The target is the ribonuclease VapC from an unclassified member of the Acidobacteriota: MTFLDTGFLFALVSKKDAHHARVVEVFRTFKNLRLADHLLTTNHVIAETITLTLKVGHAEAARVGEQLYAEKLARIHWASPDEERAAFAYFKRHQDQTYSFVDCLSFVVMEKLGLNEALAVDSDFTHRFTARPGPLRR

The starting binder is a nanobody: QVQLQESGGGLVQAGGSLRLSCAASGSISSIDLVGWYRQAPGKQREFVAISDDGGADYAGSVKGRFTISRDNAKNTVYLQMNSLEPEDTAVYYCNVLELIIFYWGQGTQVTVSA

Co-folded model of the target and the binder:
């Protein structure tokens, strides 16, 4: 089971994103798998992705939201109040980092469920987890 | 909503060639990844070819004989199949990645006679 992050999803949808080709290549490696059996995301990632995809267009954001809520790409972990409070405590504790609240919730959920790998493009996941494709190299 | 329409299948003698086409229509933002798969009777669907803007990969059994290509202006994907063998007999399906999911065609029959 692999966690699916907002940055990966947005890079997949936006052809102009710097990571677009890299996230498409990750999908190229899956070839013929049932992705929803292997991917997990949160309701907070979904909300953030729909909001961010408005930059591409409202129709695209709506279609992406329909696909995510239908679990066509990933299963949904619906965050509990305790998980959200833990995410906020994590957010406050890491004042030296630029983690978003949604990233902190993702880390709390991944730790709770024993997930070690994420589909993500930024460095925020790489401290504690393996990120595919991860941040750009020089 | 994306619709895919495959064409170009048929009956061909071993050693012959066919070109399959897969036309995409509907609400299309971009097509980033395109693929061909095949299924012989009583077998599981198997990978044939996959391509993005930068390159293509092929199943070992078709490498050197099959070529995937596309015409982005027409939203159409092609599979050129050369040196066909009876083992290539199958229903061929195209797929495309549009936004975050793959869309699939209904398939086209290719039959290769000895």

Residues are numbered sequentially along each chain, not by an antibody scheme. The site is largely helical. The binder's first two complementarity-determining loops, CDR1 and CDR2, meet the target around His20, Val24 and Arg28, while CDR3 lies against target Leu12, Val13 and the stretch from Glu60 to Leu73. All structures and outcomes here reflect a computational view of the interface, not laboratory measurements.

## Step 1: positions 33, 50 and 53

With lysine in place of Leu33, alanine in place of Ile50 and leucine in place of Asp53, predicted binding is far worse than for the starting design, the initial baseline. No reliable pose emerges. Leu33 originally rests on target Val24, Phe27 and Arg28, and Ile50 on the same arginine. Losing this packing while bringing a positive charge near it is a plausible cause.

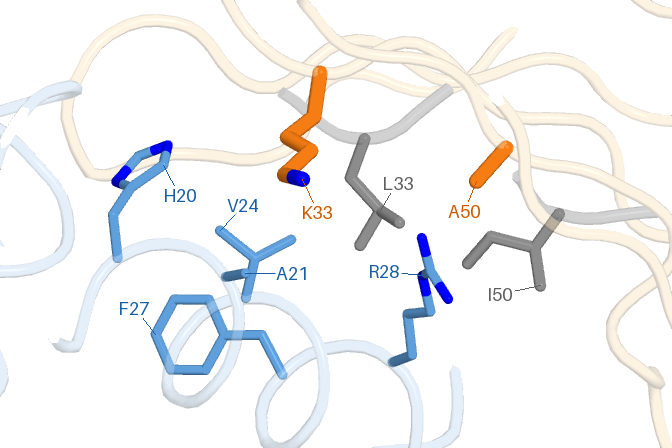
Lysine in place of Leu33 and alanine in place of Ile50 near target Val24, Phe27 and Arg28, with old side chains gray, new ones orange and target residues blue. Dashes in these pictures mark polar contacts in a single prediction; the text counts only contacts that most of the models share.

## Step 2: positions 27 and 99–101

Tryptophan in place of Ser27, with tyrosine in place of each of Leu99, Ile100 and Ile101, greatly impairs predicted binding. In the baseline, these three aliphatic residues cover a target surface that includes Leu12, Val13, Val64 and Gln67. Three adjacent rings may be too bulky there, although the variant cannot be placed with confidence.

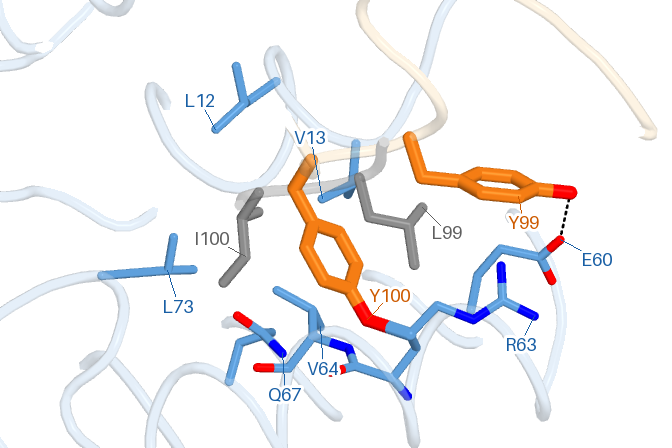
Tyrosines in place of Leu99 and Ile100, near target Leu12, Val13, Val64 and Gln67.

## Step 3: position 52

Given threonine in place of Asp52, the binder is predicted to bind more readily. The aspartate forms a salt bridge with target Arg28 but sits close to the like charge of target Glu25. Threonine hydrogen-bonds to both and lies against target Val24 and Arg28. A neutral hydroxyl, able to donate and accept hydrogen bonds, probably suits this oppositely charged pair better. This variant becomes the baseline.

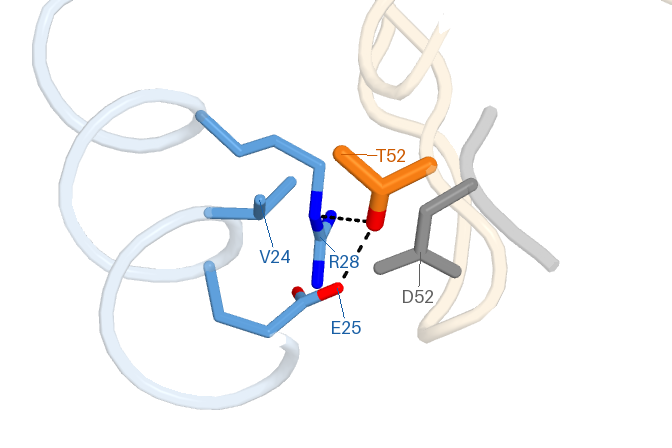
Threonine in place of Asp52, beside target Val24, Glu25 and Arg28.

## Step 4: position 55

If the binder takes lysine in place of Gly55, its engagement will likely be impaired. Both residues only graze target Glu25 and Arg28, so the added charge finds no salt bridge. Thr52 loses its packing against target Val24, but other contacts appear, leaving the decline without a clear explanation.

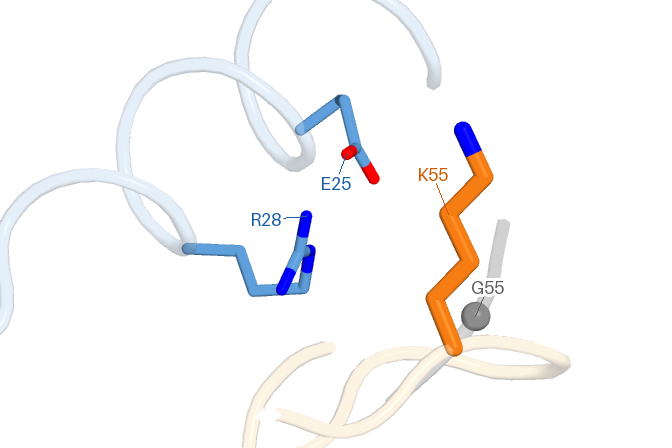
Lysine in place of Gly55, near target Glu25 and Arg28.

## Step 5: positions 27, 57 and 102

Against the baseline, threonine in place of Ser27, leucine in place of Asp57 and tryptophan in place of Phe102 give far worse computed binding. Leucine cannot keep the salt bridges from Asp57 to target Arg28 and Lys31. Tryptophan retains the contact with target Phe27 but loses target Leu35, while binder position 27 remains peripheral. Either loss could contribute.

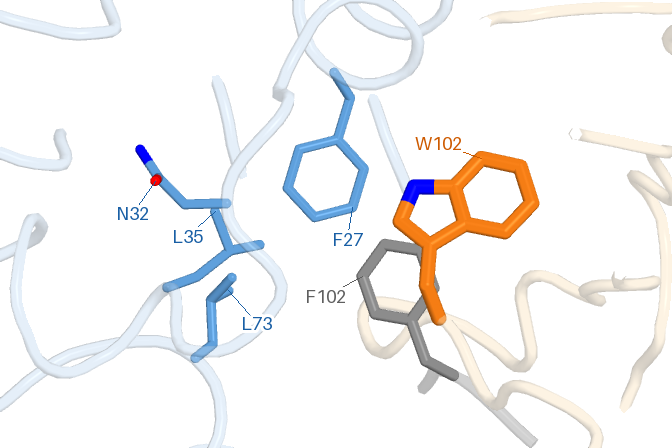
Tryptophan in place of Phe102, near target Phe27, Leu35 and Leu73.

## Step 6: position 101

Aspartate in place of Ile101 leaves predicted binding about the same. Both side chains lie against target Gln67, and the variant adds a backbone hydrogen bond to it. The position apparently does not need a hydrophobic residue. The baseline keeps Ile101.

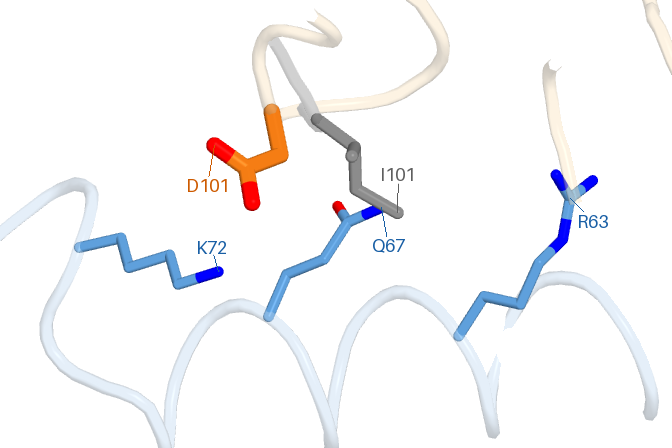
Aspartate in place of Ile101, near target Arg63, Gln67 and Lys72.

## Step 7: positions 55, 101 and 103

Carrying valine in place of Gly55, lysine in place of Ile101 and aspartate in place of Tyr103, the binder is expected to bind far less readily. Of the original residues, only Ile101 makes substantial contact, with target Gln67. Lysine might be repelled by nearby target Lys72, or binder position 55 might disfavor side chains, but no dependable pose is available to decide.

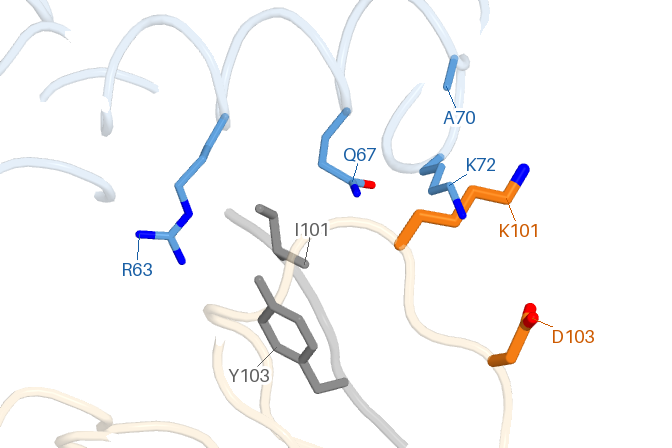
Lysine in place of Ile101 and aspartate in place of Tyr103, overlaid on the baseline pose near target Arg63, Gln67 and Lys72.

## Step 8: positions 32, 56 and 99

If the binder adopts glutamate in place of Asp32, threonine in place of Ala56 and glutamine in place of Leu99, its engagement is predicted to be enhanced. Glu32 keeps the salt bridge to target Lys15 and the hydrogen bond to target His20, while its packing shifts from target Val24 to that histidine. Gln99 contacts target Val13 instead of Arg63, and binder position 56 stays marginal.

Elsewhere, binder Ser29 gains a hydrogen bond to target Lys15, and binder Glu98 loses its salt bridge to target Arg63. No single mutation can be credited, and all three enter the baseline.

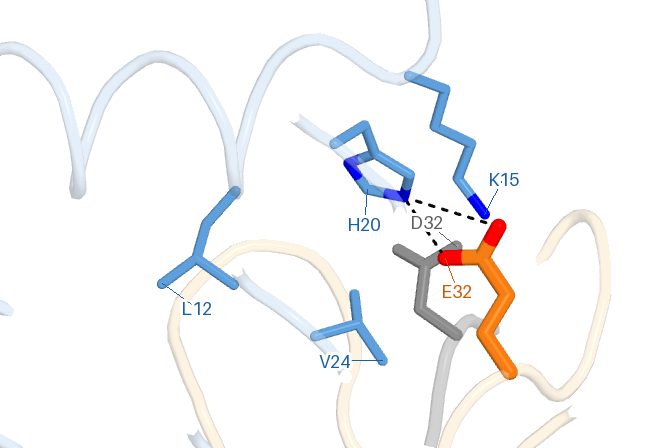
Glutamate in place of Asp32, beside target Lys15, His20 and Val24.

## Step 9: positions 97, 99 and 101

With tryptophan in place of Leu97, arginine in place of Gln99 and glutamine in place of Ile101, modelled binding is worse than the baseline's. Trp97 reaches beyond target Phe27 to Leu35 and Leu73, Arg99 adds a salt bridge to target Glu60, and Gln101 stays on target Gln67. However, binder Phe102 loses target Phe27, suggesting that the large ring competes with an existing contact.

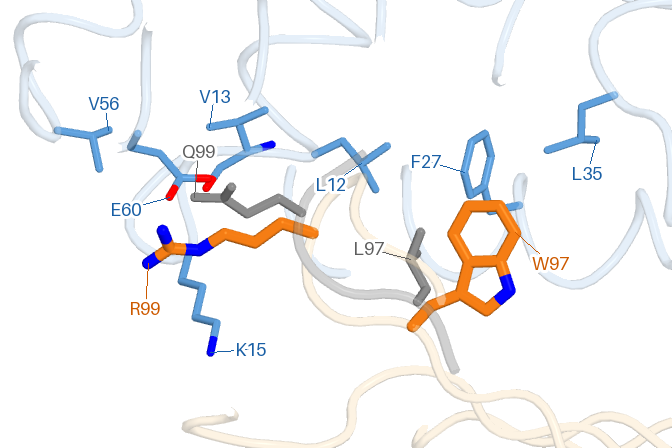
Tryptophan in place of Leu97 and arginine in place of Gln99, near target Val13, Phe27, Leu35 and Glu60.

## Step 10: positions 31, 32, 99 and 101

Leucine in place of Ile31, aspartate in place of Glu32, serine in place of Gln99 and threonine in place of Ile101 together improve predicted binding. Ser99 trades packing against target Val13 for a hydrogen bond to target Glu60. Thr101 still rests on target Gln67 and now hydrogen-bonds to it. Asp32 preserves the polar links to target Lys15 and His20, and neither residue at binder position 31 makes a lasting contact.

The two hydroxyls plausibly suit the polar rim of the hydrophobic patch, although their effects are not isolated. All four mutations are carried forward.

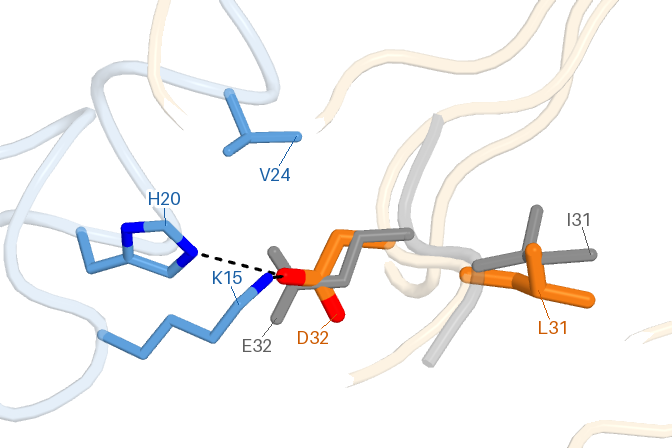
Aspartate in place of Glu32 and leucine in place of Ile31, with target Lys15, His20 and Val24.

## Step 11: positions 29, 97 and 100

Given threonine in place of Ser29 and phenylalanine in place of both Leu97 and Ile100, the binder is predicted to bind far less readily. Thr29 keeps the hydrogen bond to target Lys15 but not the packing. Phe97 settles against target Phe27 and Leu73, while Phe100 gains target Leu9, Val13 and Leu73 at the expense of Gln67 and Leu68. The rings may distort the fit of CDR3 despite their new hydrophobic contacts.

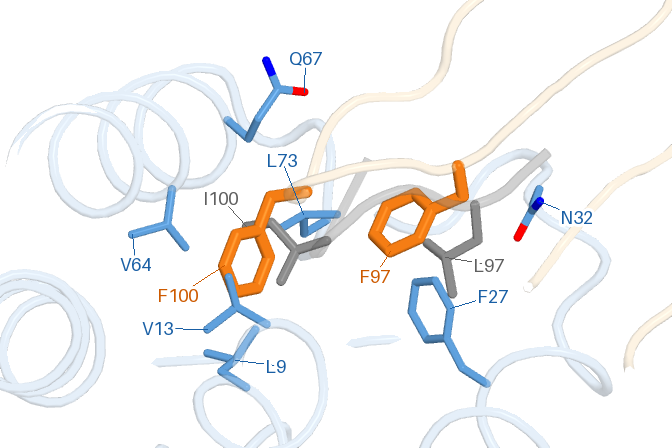
Phenylalanines in place of Leu97 and Ile100, near target Leu9, Val13, Phe27 and Leu73.

## Step 12: positions 52, 56, 99 and 101

If the binder takes aspartate in place of Thr52, alanine in place of Thr56, leucine in place of Ser99 and isoleucine in place of Thr101, its engagement is expected to be severely impaired. These reversions restore a salt bridge to target Arg28 and broader CDR3 packing, but remove hydrogen bonds to target Glu25, Glu60 and Gln67. Those polar contacts appear collectively more valuable than what replaces them.

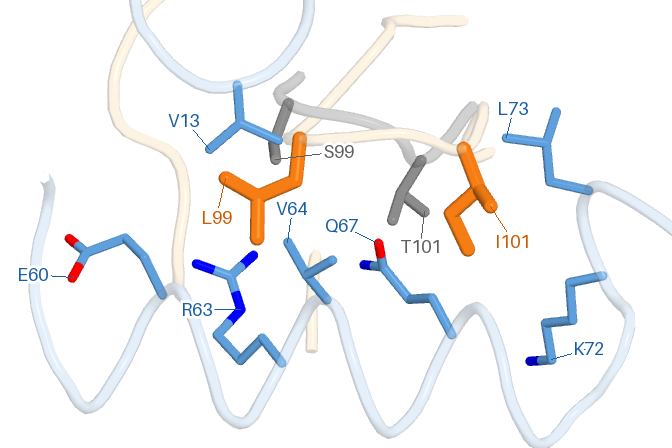
Leucine in place of Ser99 and isoleucine in place of Thr101, near target Glu60, Arg63, Val64 and Gln67.

## Step 13: positions 55, 97 and 101

Relative to the baseline, tryptophan in place of Gly55, tyrosine in place of Leu97 and leucine in place of Thr101 give far worse predicted binding. The pose is uncertain, so new contacts cannot be assigned. Leucine lacks the hydroxyl of Thr101, a hydrogen-bonding partner of target Gln67. The result also fits earlier declines in variants that enlarge binder position 55 or 97.

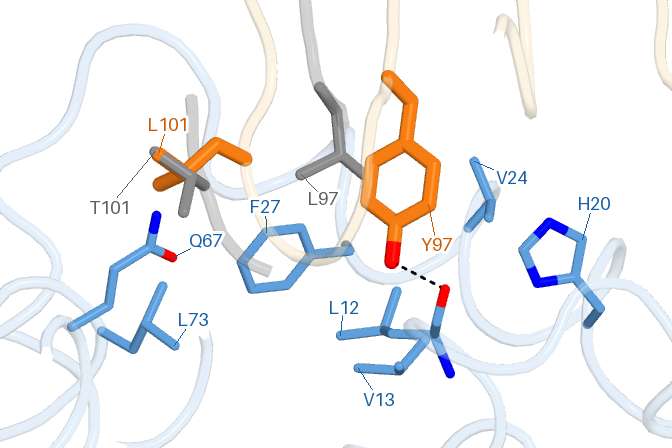
Tyrosine in place of Leu97 and leucine in place of Thr101, near target Leu12, Phe27 and Gln67.

## Step 14: positions 53, 54 and 100

Lysine in place of Asp53, isoleucine in place of Gly54 and methionine in place of Ile100 impair modelled binding. Ile54 merely rests against target Glu25, where glycine makes a backbone hydrogen bond, and Thr52 loses its hydrogen bond to target Arg28. Lys53 finds no steady partner, and Met100 exchanges target Leu12 for Leu9. Disturbed hydrogen bonding in CDR2 is one possible cause.

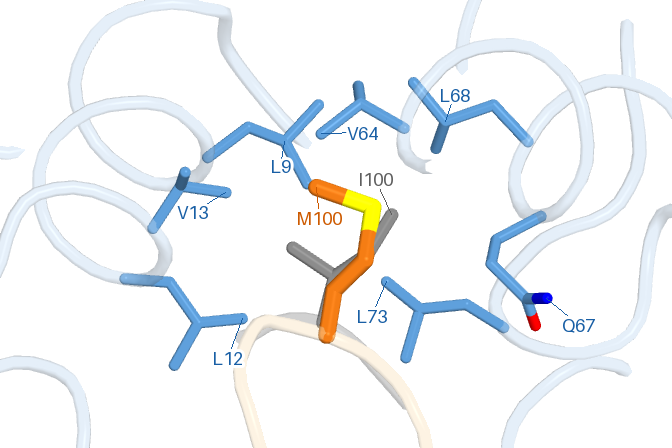
Methionine in place of Ile100, among target Leu9, Leu12, Val64 and Leu68.

## Step 15: positions 29, 32, 52 and 56

Carrying glycine in place of Ser29, glutamate in place of Asp32, isoleucine in place of Thr52 and tyrosine in place of Thr56, the binder is predicted to bind far less readily. Ile52 packs against the same residues as threonine but loses the hydrogen bonds to target Glu25 and Arg28. Binder positions 29 and 30 lose theirs to target Lys15, as does Gly54 to target Glu25. Glu32 keeps its polar partners and Tyr56 hardly reaches the target, so the missing hydrogen bonds are the likelier explanation.

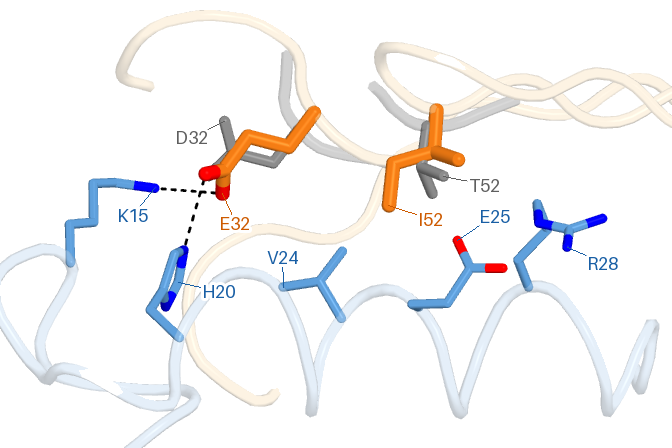
Isoleucine in place of Thr52 and glutamate in place of Asp32, near target Lys15, His20, Glu25 and Arg28.

## Final design and site preferences

The best design is the baseline from step 10: QVQLQESGGGLVQAGGSLRLSCAASGSISSLDLVGWYRQAPGKQREFVAISTDGGTDYAGSVKGRFTISRDNAKNTVYLQMNSLEPEDTAVYYCNVLESITFYWGQGTQVTVSA

Its predicted binding is far better than that of the starting nanobody, and its interface is modelled with confidence. It differs from the start by carrying Leu31, Thr52, Thr56, Ser99 and Thr101.

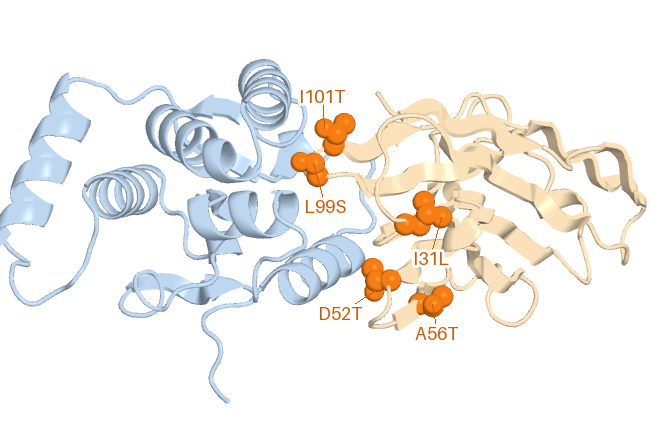
The final complex, with the target pale blue, the binder pale orange and side chains that differ from the start as orange spheres.

The predictions favor moderately sized hydrophobic contacts surrounded by small polar side chains. Binder Ile100 sits against target Leu12, Val64, Gln67 and Leu68, while binder Leu33 and Phe102 share target Phe27. Beside them, binder Ser99 and Thr101 hydrogen-bond to target Glu60 and Gln67, though their benefit is seen only in combination with other mutations.

The best-isolated preference is for threonine over aspartate at binder position 52, bridging target Glu25 and Arg28, with binder Gly54 and Asp57 engaging the same pair. In CDR1, the predictions favor serines at positions 29 and 30 and an acidic residue at 32, all directed at target Lys15.

They disfavor variants with aromatic rings at binder positions 97, 99 or 100, a side chain at 55, or fewer polar links around target Lys15, Glu25 and Arg28. Most of these cautions rest on grouped mutations, but together they suggest that matching the site's polar groups matters more than adding bulk.